# Substitutions in a nanobody designed against a DUF86 protein

The target is a DUF86 domain-containing protein.

Target sequence: MYLDDILEAITKIQGYTEGMNMQSFSASSLVIDAVIRNIEVIGEAAKNLPEEIKEHHPEVPWSQIIGTRNKVVHQYFGVDLDIIWHTLQEELPIFYGQVKQIRSKFTG

Starting nanobody, numbered sequentially along the chain: QVQLVESGGGSVQAGGSLRLSCAASGYTSSIFVIGWFRQAPGKEREGVAALFPSIGSTYYADSVKGRFTVSLDNAKNTVYLQMNSLKPEDTALYYCAALDRESLKKASGGNFNYWGQGTQVTVSA

Predicted structure:
């Protein structure tokens, strides 16, 4: 279920960055790469969600979530670490709670 | 502190396999992430694979995904890098490196602060 893929990817990101601050995150190239990989998983899973689910939950910024990878990874300027860090701290916890509520409406 | 010792390097023909070992000793319970890096002649060192021991999750660079597998033997405090379907482009000096939780709190935290001496892998056409 794509909702479970989203929840799992957010949980991985939280584990990868546990105990870090912006400075330690910025210095950890393998951790940054692992985080970006899971941002891509979130975007792809959200893209593949049935449109009915997304239409019933307009409070979730689905198009912004689906496009997050492109917001934080730039073709000419590379990875924007400040934007990634703020996404992890400010946006992902809210989105996690929203997906958890949506998921709770389904069995299995 | 943590000490890392690599072994298992050598020469193989393309398509072959090798298994690298990274034996960790010291305060190994403090390891937050342990990873493999490689450096080919004239190139910058690059990250290859990572393992996060507390959550059991792994990461692989695109150039090795599907061919390399990292694993942990808790009883021996040893991380393995199984390298399959080797290509000449995999020729490099391979390093095991670790970042401990205490280093995350320092001003320069986040840099991998424990490194092995490296083990050479040579893949001939």
């Amino acid at each position: 279920m794509y909702l479970d893929d989203i929840l799992e990817a957010i949980t991985k990101i939280q584990g990868y960055t546990e105990g870090m601050n912006m400075q330690s995150f910025s210095a950890s190239s393998l951790v940054i790469d692992a985080v970006i990989r899971n941002i891509e998983v979130i975007g792809e899973a959200a893209k593949n969600l049935p449109e009915e689910i997304k239409e019933h939950h307009p409070e979730v910024p689905w198009s912004q979530i689906i496009g997050t990878r492109n917001k934080v990874v730039h073709q000419y300027f590379g990875v924007d670490l400040d934007i990634i860090w703020h996404t992890l701290q400010e946006e992902l916890p809210i989105f996690y709670g929203q997906v958890k509520q949506i998921r709770s409406k389904f069995t299995g | 502190q943590v000490q890392l010792v690599e072994s298992g390097g050598g020469s193989v023909q393309a398509g072959g396999s090798l298994r690298l070992s990274c034996a960790a000793s010291g305060y190994t319970s403090s390891i937050f992430v342990i990873g493999w890096f490689r450096q080919a002649p004239g190139k910058e060192r690059e990250g290859v694979a990572a393992l996060f021991p507390s959550i059991g999750s792994t990461y692989y660079a695109d150039s090795v995904k599907g061919r390399f597998t990292v694993s942990l033997d808790n009883a021996k405090n040893t991380v393995y890098l199984q390298m399959n379907s080797l290509k000449p482009e995999d020729t490099a000096l391979y390093y095991c490196a670790a970042l401990d939780r205490e280093s995350l709190k320092k001003a320069s935290g986040g840099n991998f602060n424990y490194w092995g001496q490296g083990t050479q892998v040579t893949v001939s056409a």

All structures and binding effects here are predictions from modelled interfaces, not measurements.

## 1. Mutant L104->I

Does L104->I, in the nanobody's CDR3, strengthen or weaken the complex?

Prediction: It strengthens it. Leucine rests against target loop residue M20. Isoleucine keeps that contact, adds target G19 and makes a backbone hydrogen bond to target S24. Branching nearer the backbone may seat CDR3 more snugly. This mutant becomes the running best.

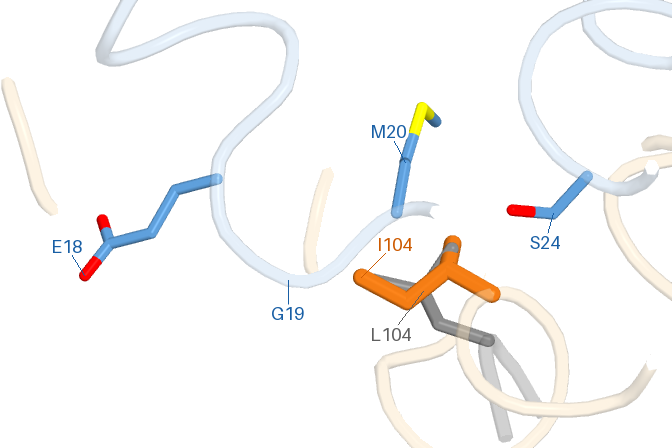
L104->I near target E18, G19, M20 and S24, with the old side chain gray, the new one orange and target residues blue. These views use one predicted model apiece and draw its polar contacts as dashes; the text goes by what most predictions agree on, which may be fewer bonds.

## 2. Mutant Y59->F

Does the CDR2 mutant Y59->F show enhanced affinity over the running best?

Prediction: No, diminished. Both rings lie against target L30, D33, A34 and R37, so the contacts leave the loss unexplained. Tyrosine's hydroxyl may suit this partly charged helical surface. Tyrosine stays.

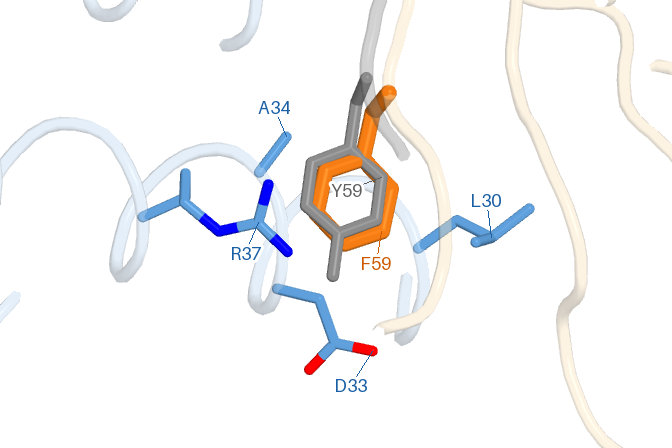
Y59->F beside target L30, D33, A34 and R37.

## 3. Mutant S57->D

What is the expected affinity change for S57->D in CDR2?

Prediction: None to speak of. Aspartate preserves serine's packing and hydrogen bond with target Y16 and adds a salt bridge to target K12. The cost of stripping water from the charges may cancel that gain. Serine is kept.

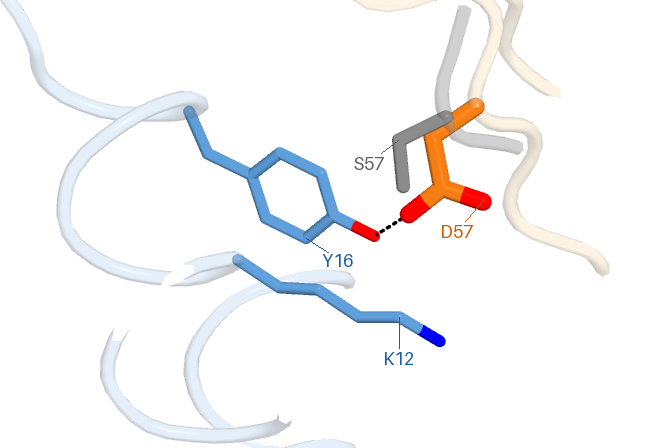
S57->D with target K12 and Y16.

## 4. Mutant V33->A

Does V33->A in CDR1 damage binding to the target?

Prediction: It does, severely. Valine only grazes target V31, yet the alanine mutant cannot be placed reliably on the target. So slight a contact hardly explains this; valine may instead support the nanobody's binding loops. It is retained.

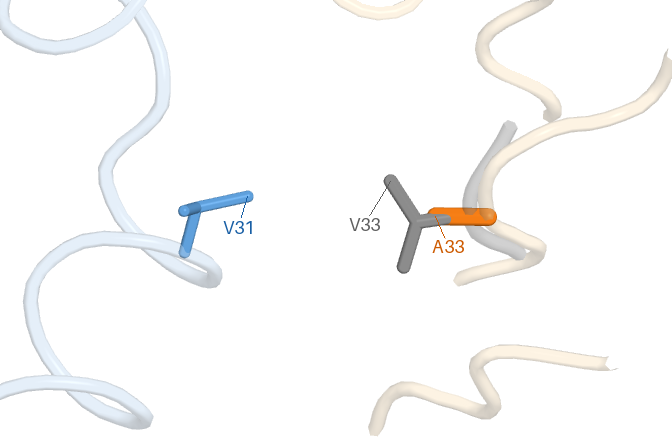
V33->A near target V31.

## 5. Mutant K105->H

Does K105->H in CDR3 strengthen or weaken the complex?

Prediction: It weakens it. Lysine's backbone hydrogen bond to target N21 gives way to faint contact with target G19 and N21. A salt bridge appears between nanobody R101 and target E18 but apparently does not compensate. Lysine stays.

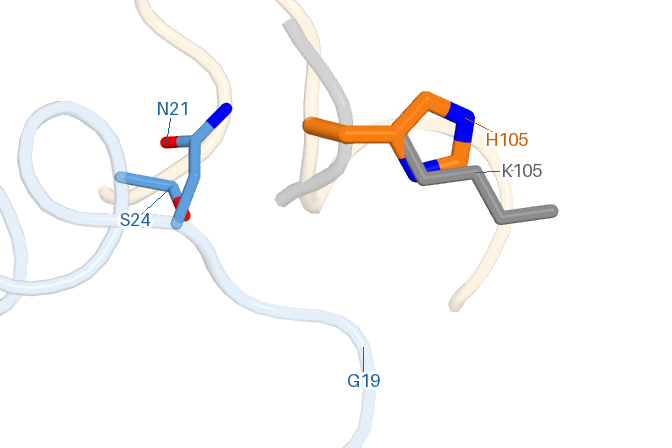
K105->H with target G19, N21 and S24.

## 6. Mutant G109->D

Does the CDR3 mutant G109->D bind more tightly than the running best?

Prediction: No, less tightly. Glycine skims target Q23, S24 and A27, whereas aspartate brushes only A27. The charge gains no partner, and the loop may lose useful flexibility. The substitution is dropped.

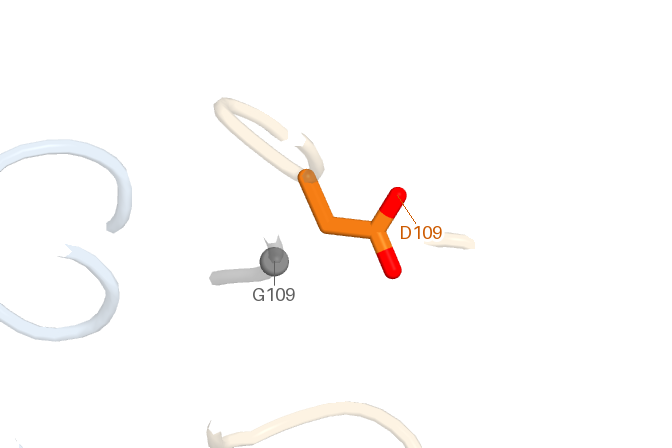
G109->D, with no target residue near enough to draw.

## 7. Mutant F32->Y

What affinity change is expected for F32->Y in CDR1?

Prediction: A large decrease. Phenylalanine nestles against target Y16 and M20, while tyrosine yields no dependable binding arrangement. Its added hydroxyl may make the side chain too long for this space. The running best is unchanged.

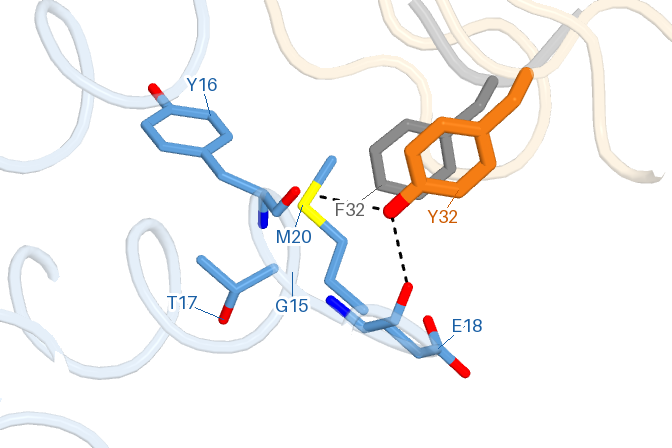
F32->Y among target G15, Y16, T17, E18 and M20.

## 8. Mutant L99->M

Does L99->M in CDR3 harm binding?

Prediction: It does; binding suffers. Leucine lightly touches target M20 and S28, and methionine adds only a glancing contact with target V31. The contacts offer no clear cause, though a more flexible chain may cost more to hold still. Leucine remains.

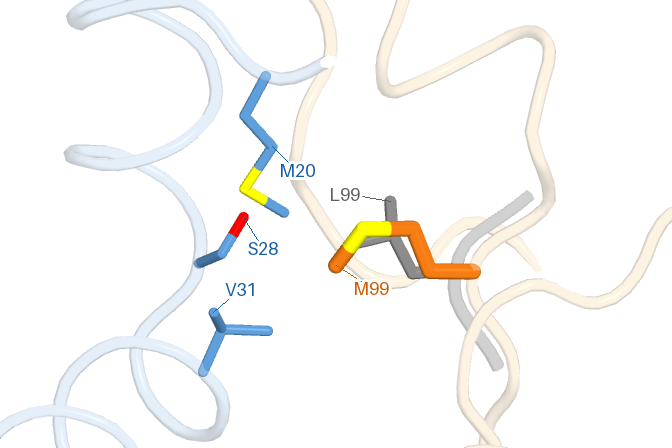
L99->M near target M20, S28 and V31.

## 9. Mutant F32->M, F52->G, Y59->F

Do F32->M in CDR1 and F52->G and Y59->F in CDR2 together strengthen or weaken the complex?

Prediction: They weaken it greatly, leaving its geometry uncertain. In the running best, nanobody F32 meets target Y16 and M20, nanobody F52 meets target Y16 and V31, and nanobody Y59 lies along the target helix from L30 to R37. Removing two rings probably hollows out the interface, but their effects are not separated, and Y59->F is already unfavorable alone. None is kept.

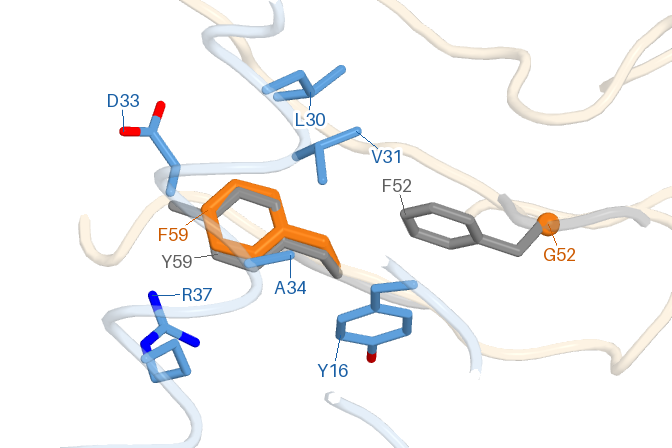
Y59->F and F52->G overlaid on the earlier design's pose, with target Y16, L30, V31, D33, A34 and R37.

## 10. Mutant I104->W

Does I104->W in CDR3 enhance affinity over the running best?

Prediction: No, affinity falls sharply. Isoleucine fits against target G19 and M20 and makes a backbone hydrogen bond to target S24. With tryptophan no convincing complex emerges, suggesting that its double ring is too bulky here. Isoleucine stays.

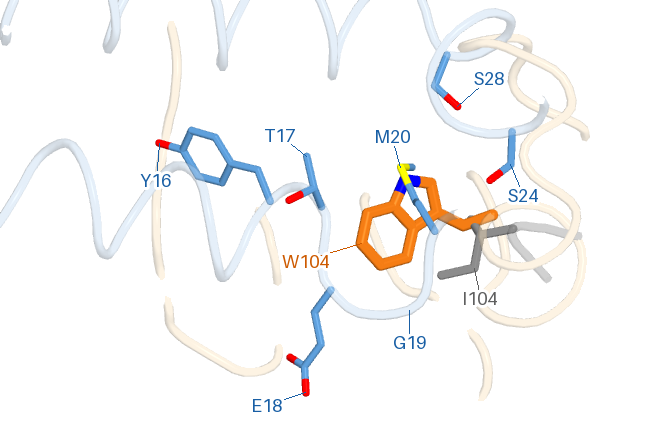
I104->W overlaid on the earlier design's pose, with target residues including G19, M20 and S24.

## 11. Mutant Y59->W, L99->H, G109->I

What is the expected affinity change for Y59->W in CDR2 with L99->H and G109->I in CDR3?

Prediction: A large decrease, with no reliable placement. The original tyrosine covers target L30, D33, A34 and R37, while the leucine and glycine make only marginal contacts. Added bulk or altered polarity could be responsible, but no substitution can be singled out. All are discarded.

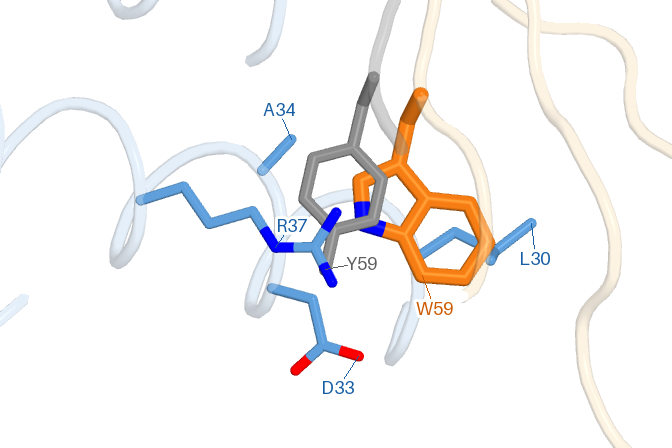
Y59->W beside target L30, D33, A34 and R37.

## 12. Mutant Y59->N

Does Y59->N in CDR2 damage binding?

Prediction: It does. Tyrosine spans target L30, D33, A34 and R37, but asparagine reaches only A34. Taken with Y59->F, this suggests that the site prefers a broad ring and a polar tip together. Tyrosine is retained.

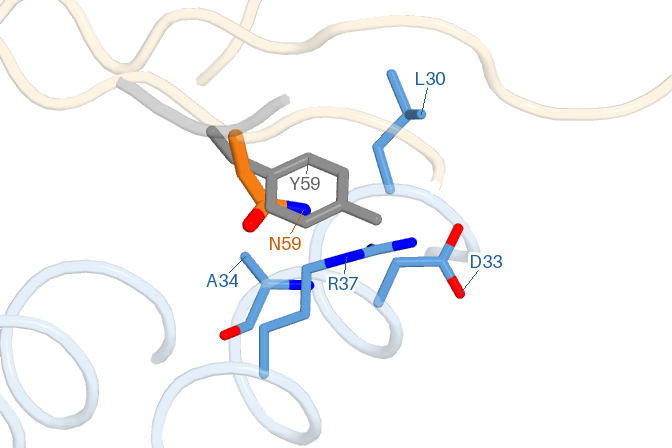
Y59->N with target L30, D33, A34 and R37.

## 13. Mutant F52->V

Does F52->V in CDR2 strengthen or weaken the complex?

Prediction: It weakens it greatly. Phenylalanine bridges target Y16 and V31, and the valine mutant has no well-defined position on the target. Valine is also hydrophobic but is probably too short to fill that gap. Phenylalanine stays.

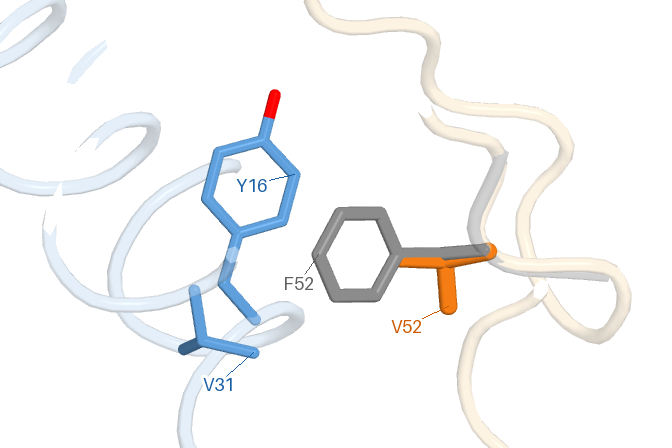
F52->V overlaid on the earlier design's pose, with target Y16 and V31.

## 14. Mutant F112->L

Does the CDR3 mutant F112->L show higher affinity than the running best?

Prediction: No, far lower. Phenylalanine presses against target L30, whereas leucine gives no trustworthy complex. The larger, flatter ring may be needed to enclose that hydrophobic target residue. The substitution is dropped.

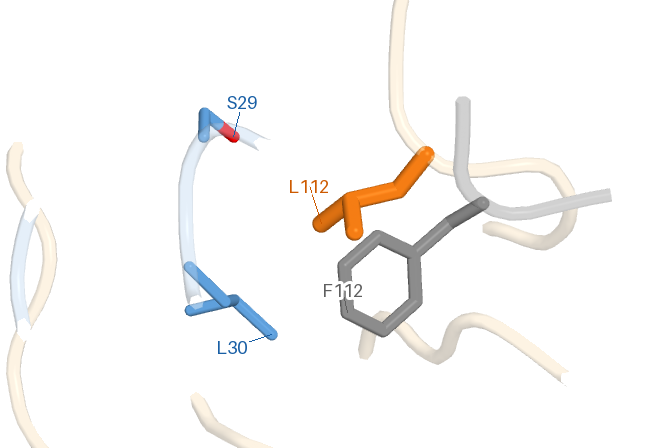
F112->L near target S29 and L30.

## 15. Mutant G109->L

How is affinity expected to change with G109->L in CDR3?

Prediction: It decreases. Glycine's light contacts with target Q23, S24 and A27 disappear, and leucine finds no lasting partner. Since aspartate is also unfavorable, size or backbone freedom may matter more than charge. Leucine is not adopted.

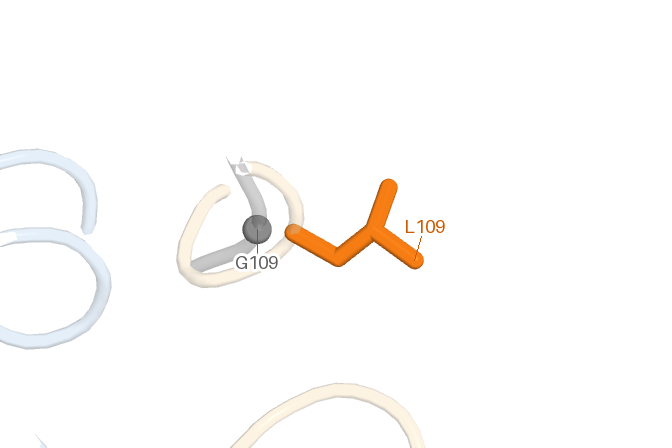
G109->L, with no target residue close enough to show.

## 16. Mutant F32->H

Does F32->H in CDR1 damage binding?

Prediction: It doesn't; binding improves. Phenylalanine contacts target Y16 and M20. Histidine gives up M20 but stays against Y16 and hydrogen-bonds to its backbone. This compact ring may place a polar group where the longer tyrosine cannot. Elsewhere, a backbone hydrogen bond forms between nanobody A107 and target Q23, while the one between nanobody I104 and target S24 is lost. This mutant becomes the running best.

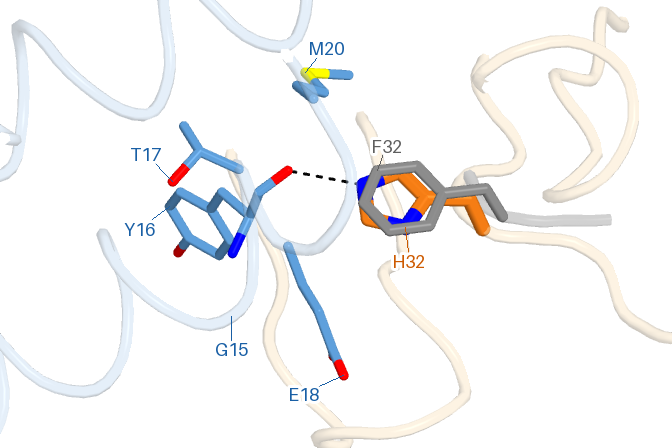
F32->H among target G15, Y16, T17, E18 and M20.

## 17. Mutant S108->G, G109->S, N111->Q

Do the CDR3 substitutions S108->G, G109->S and N111->Q strengthen or weaken the complex?

Prediction: They strengthen it. Their contacts remain faint: nanobody position 108 adds target S24 to Q23, position 109 keeps only target S24, and position 111 adds target S28 to A27. Nanobody I104 regains packing against target G19, while nanobody A107 loses its bond to target Q23. The loop may settle differently, but no single substitution can be credited. All three join the running best.

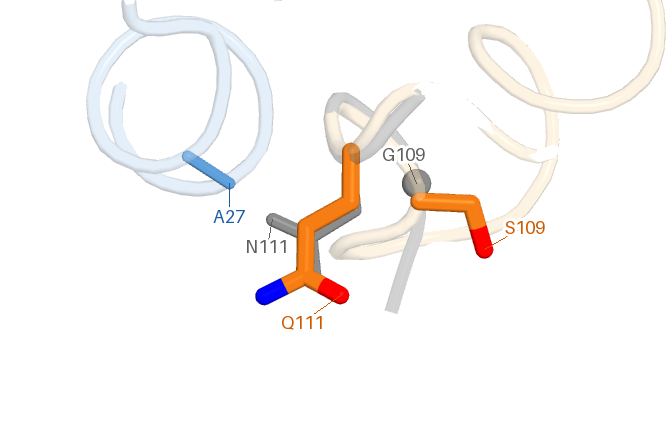
G109->S and N111->Q near target A27.

## 18. Mutant H32->V, S57->Y, G108->T

Does combining H32->V in CDR1, S57->Y in CDR2 and G108->T in CDR3 enhance affinity over the running best?

Prediction: No, it is greatly diminished, and no clear binding mode remains. The original histidine and serine both hydrogen-bond with target Y16, while the glycine skims target Q23 and S24. Valine's side chain cannot hydrogen-bond, and tyrosine may crowd the site, though the individual effects are unresolved. None is carried forward.

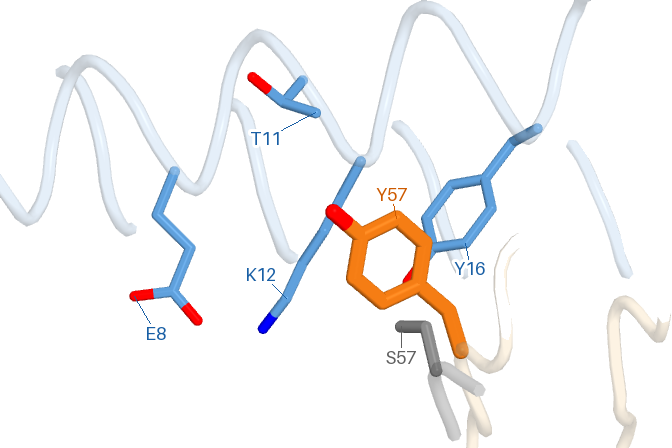
S57->Y with target E8, T11, K12 and Y16.

## 19. Mutant G35->S, F52->L, S109->D

What affinity change is expected from G35->S in CDR1, F52->L in CDR2 and S109->D in CDR3?

Prediction: A large decrease, without a credible placement. Beforehand, the phenylalanine covers target Y16, V31 and A34, the glycine grazes target L30, and the serine brushes target S24. Ring loss and aspartate at 109 both echo earlier setbacks, but any of the three could contribute. The running best stands.

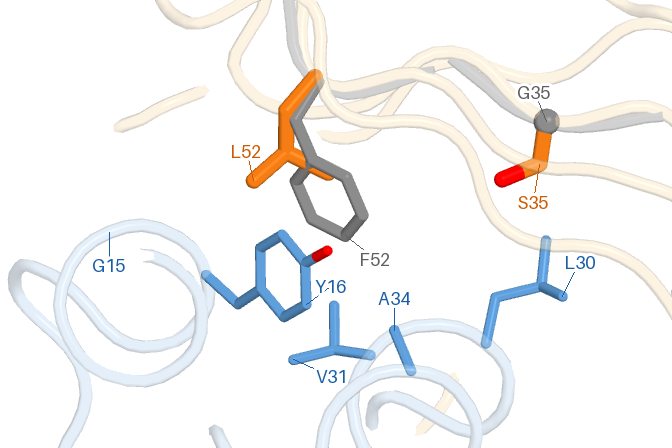
F52->L and G35->S overlaid on the earlier design's pose, with target G15, Y16, L30, V31 and A34.

## The overall best design

The best design carries F32->H, L104->I, S108->G, G109->S and N111->Q. It has a confidently modelled interface and is predicted to bind far better than the starting nanobody.

Final sequence: QVQLVESGGGSVQAGGSLRLSCAASGYTSSIHVIGWFRQAPGKEREGVAALFPSIGSTYYADSVKGRFTVSLDNAKNTVYLQMNSLKPEDTALYYCAALDRESIKKAGSGQFNYWGQGTQVTVSA

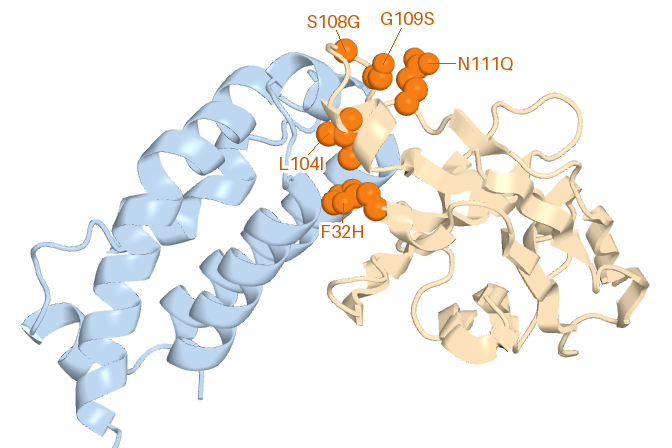
The final complex, with the target pale blue, the nanobody pale orange and side chains that differ from the start as orange spheres.

## What this target wants from a binder

The predictions favor close packing around target Y16 and L30. Target Y16 is best met by a compact, hydrogen-bonding histidine at nanobody position 32, phenylalanine at 52 and a small polar residue at 57, where serine and aspartate fare alike. Target L30 is best met by phenylalanine at nanobody position 112 and tyrosine at 59.

Nanobody F37 and A50 also contact target L30, and nanobody I55 contacts target G15 and Y16. Nanobody Y60 and D62 make polar links to target R37, as nanobody G110 does to target S28. Preferences at these positions are untested.

In CDR3, the predictions favor isoleucine at 104 against target G19 and M20, and glycine, serine and glutamine as a set at 108, 109 and 111. They also favor keeping nanobody V33, L99 and K105 despite their modest contacts.

They disfavor losing the ring at nanobody position 52 or 112, phenylalanine or asparagine at 59, tyrosine at 32, tryptophan at 104, and aspartate or leucine at 109. An added salt bridge is no guarantee of better predicted binding here, where side-chain size and shape appear to matter more.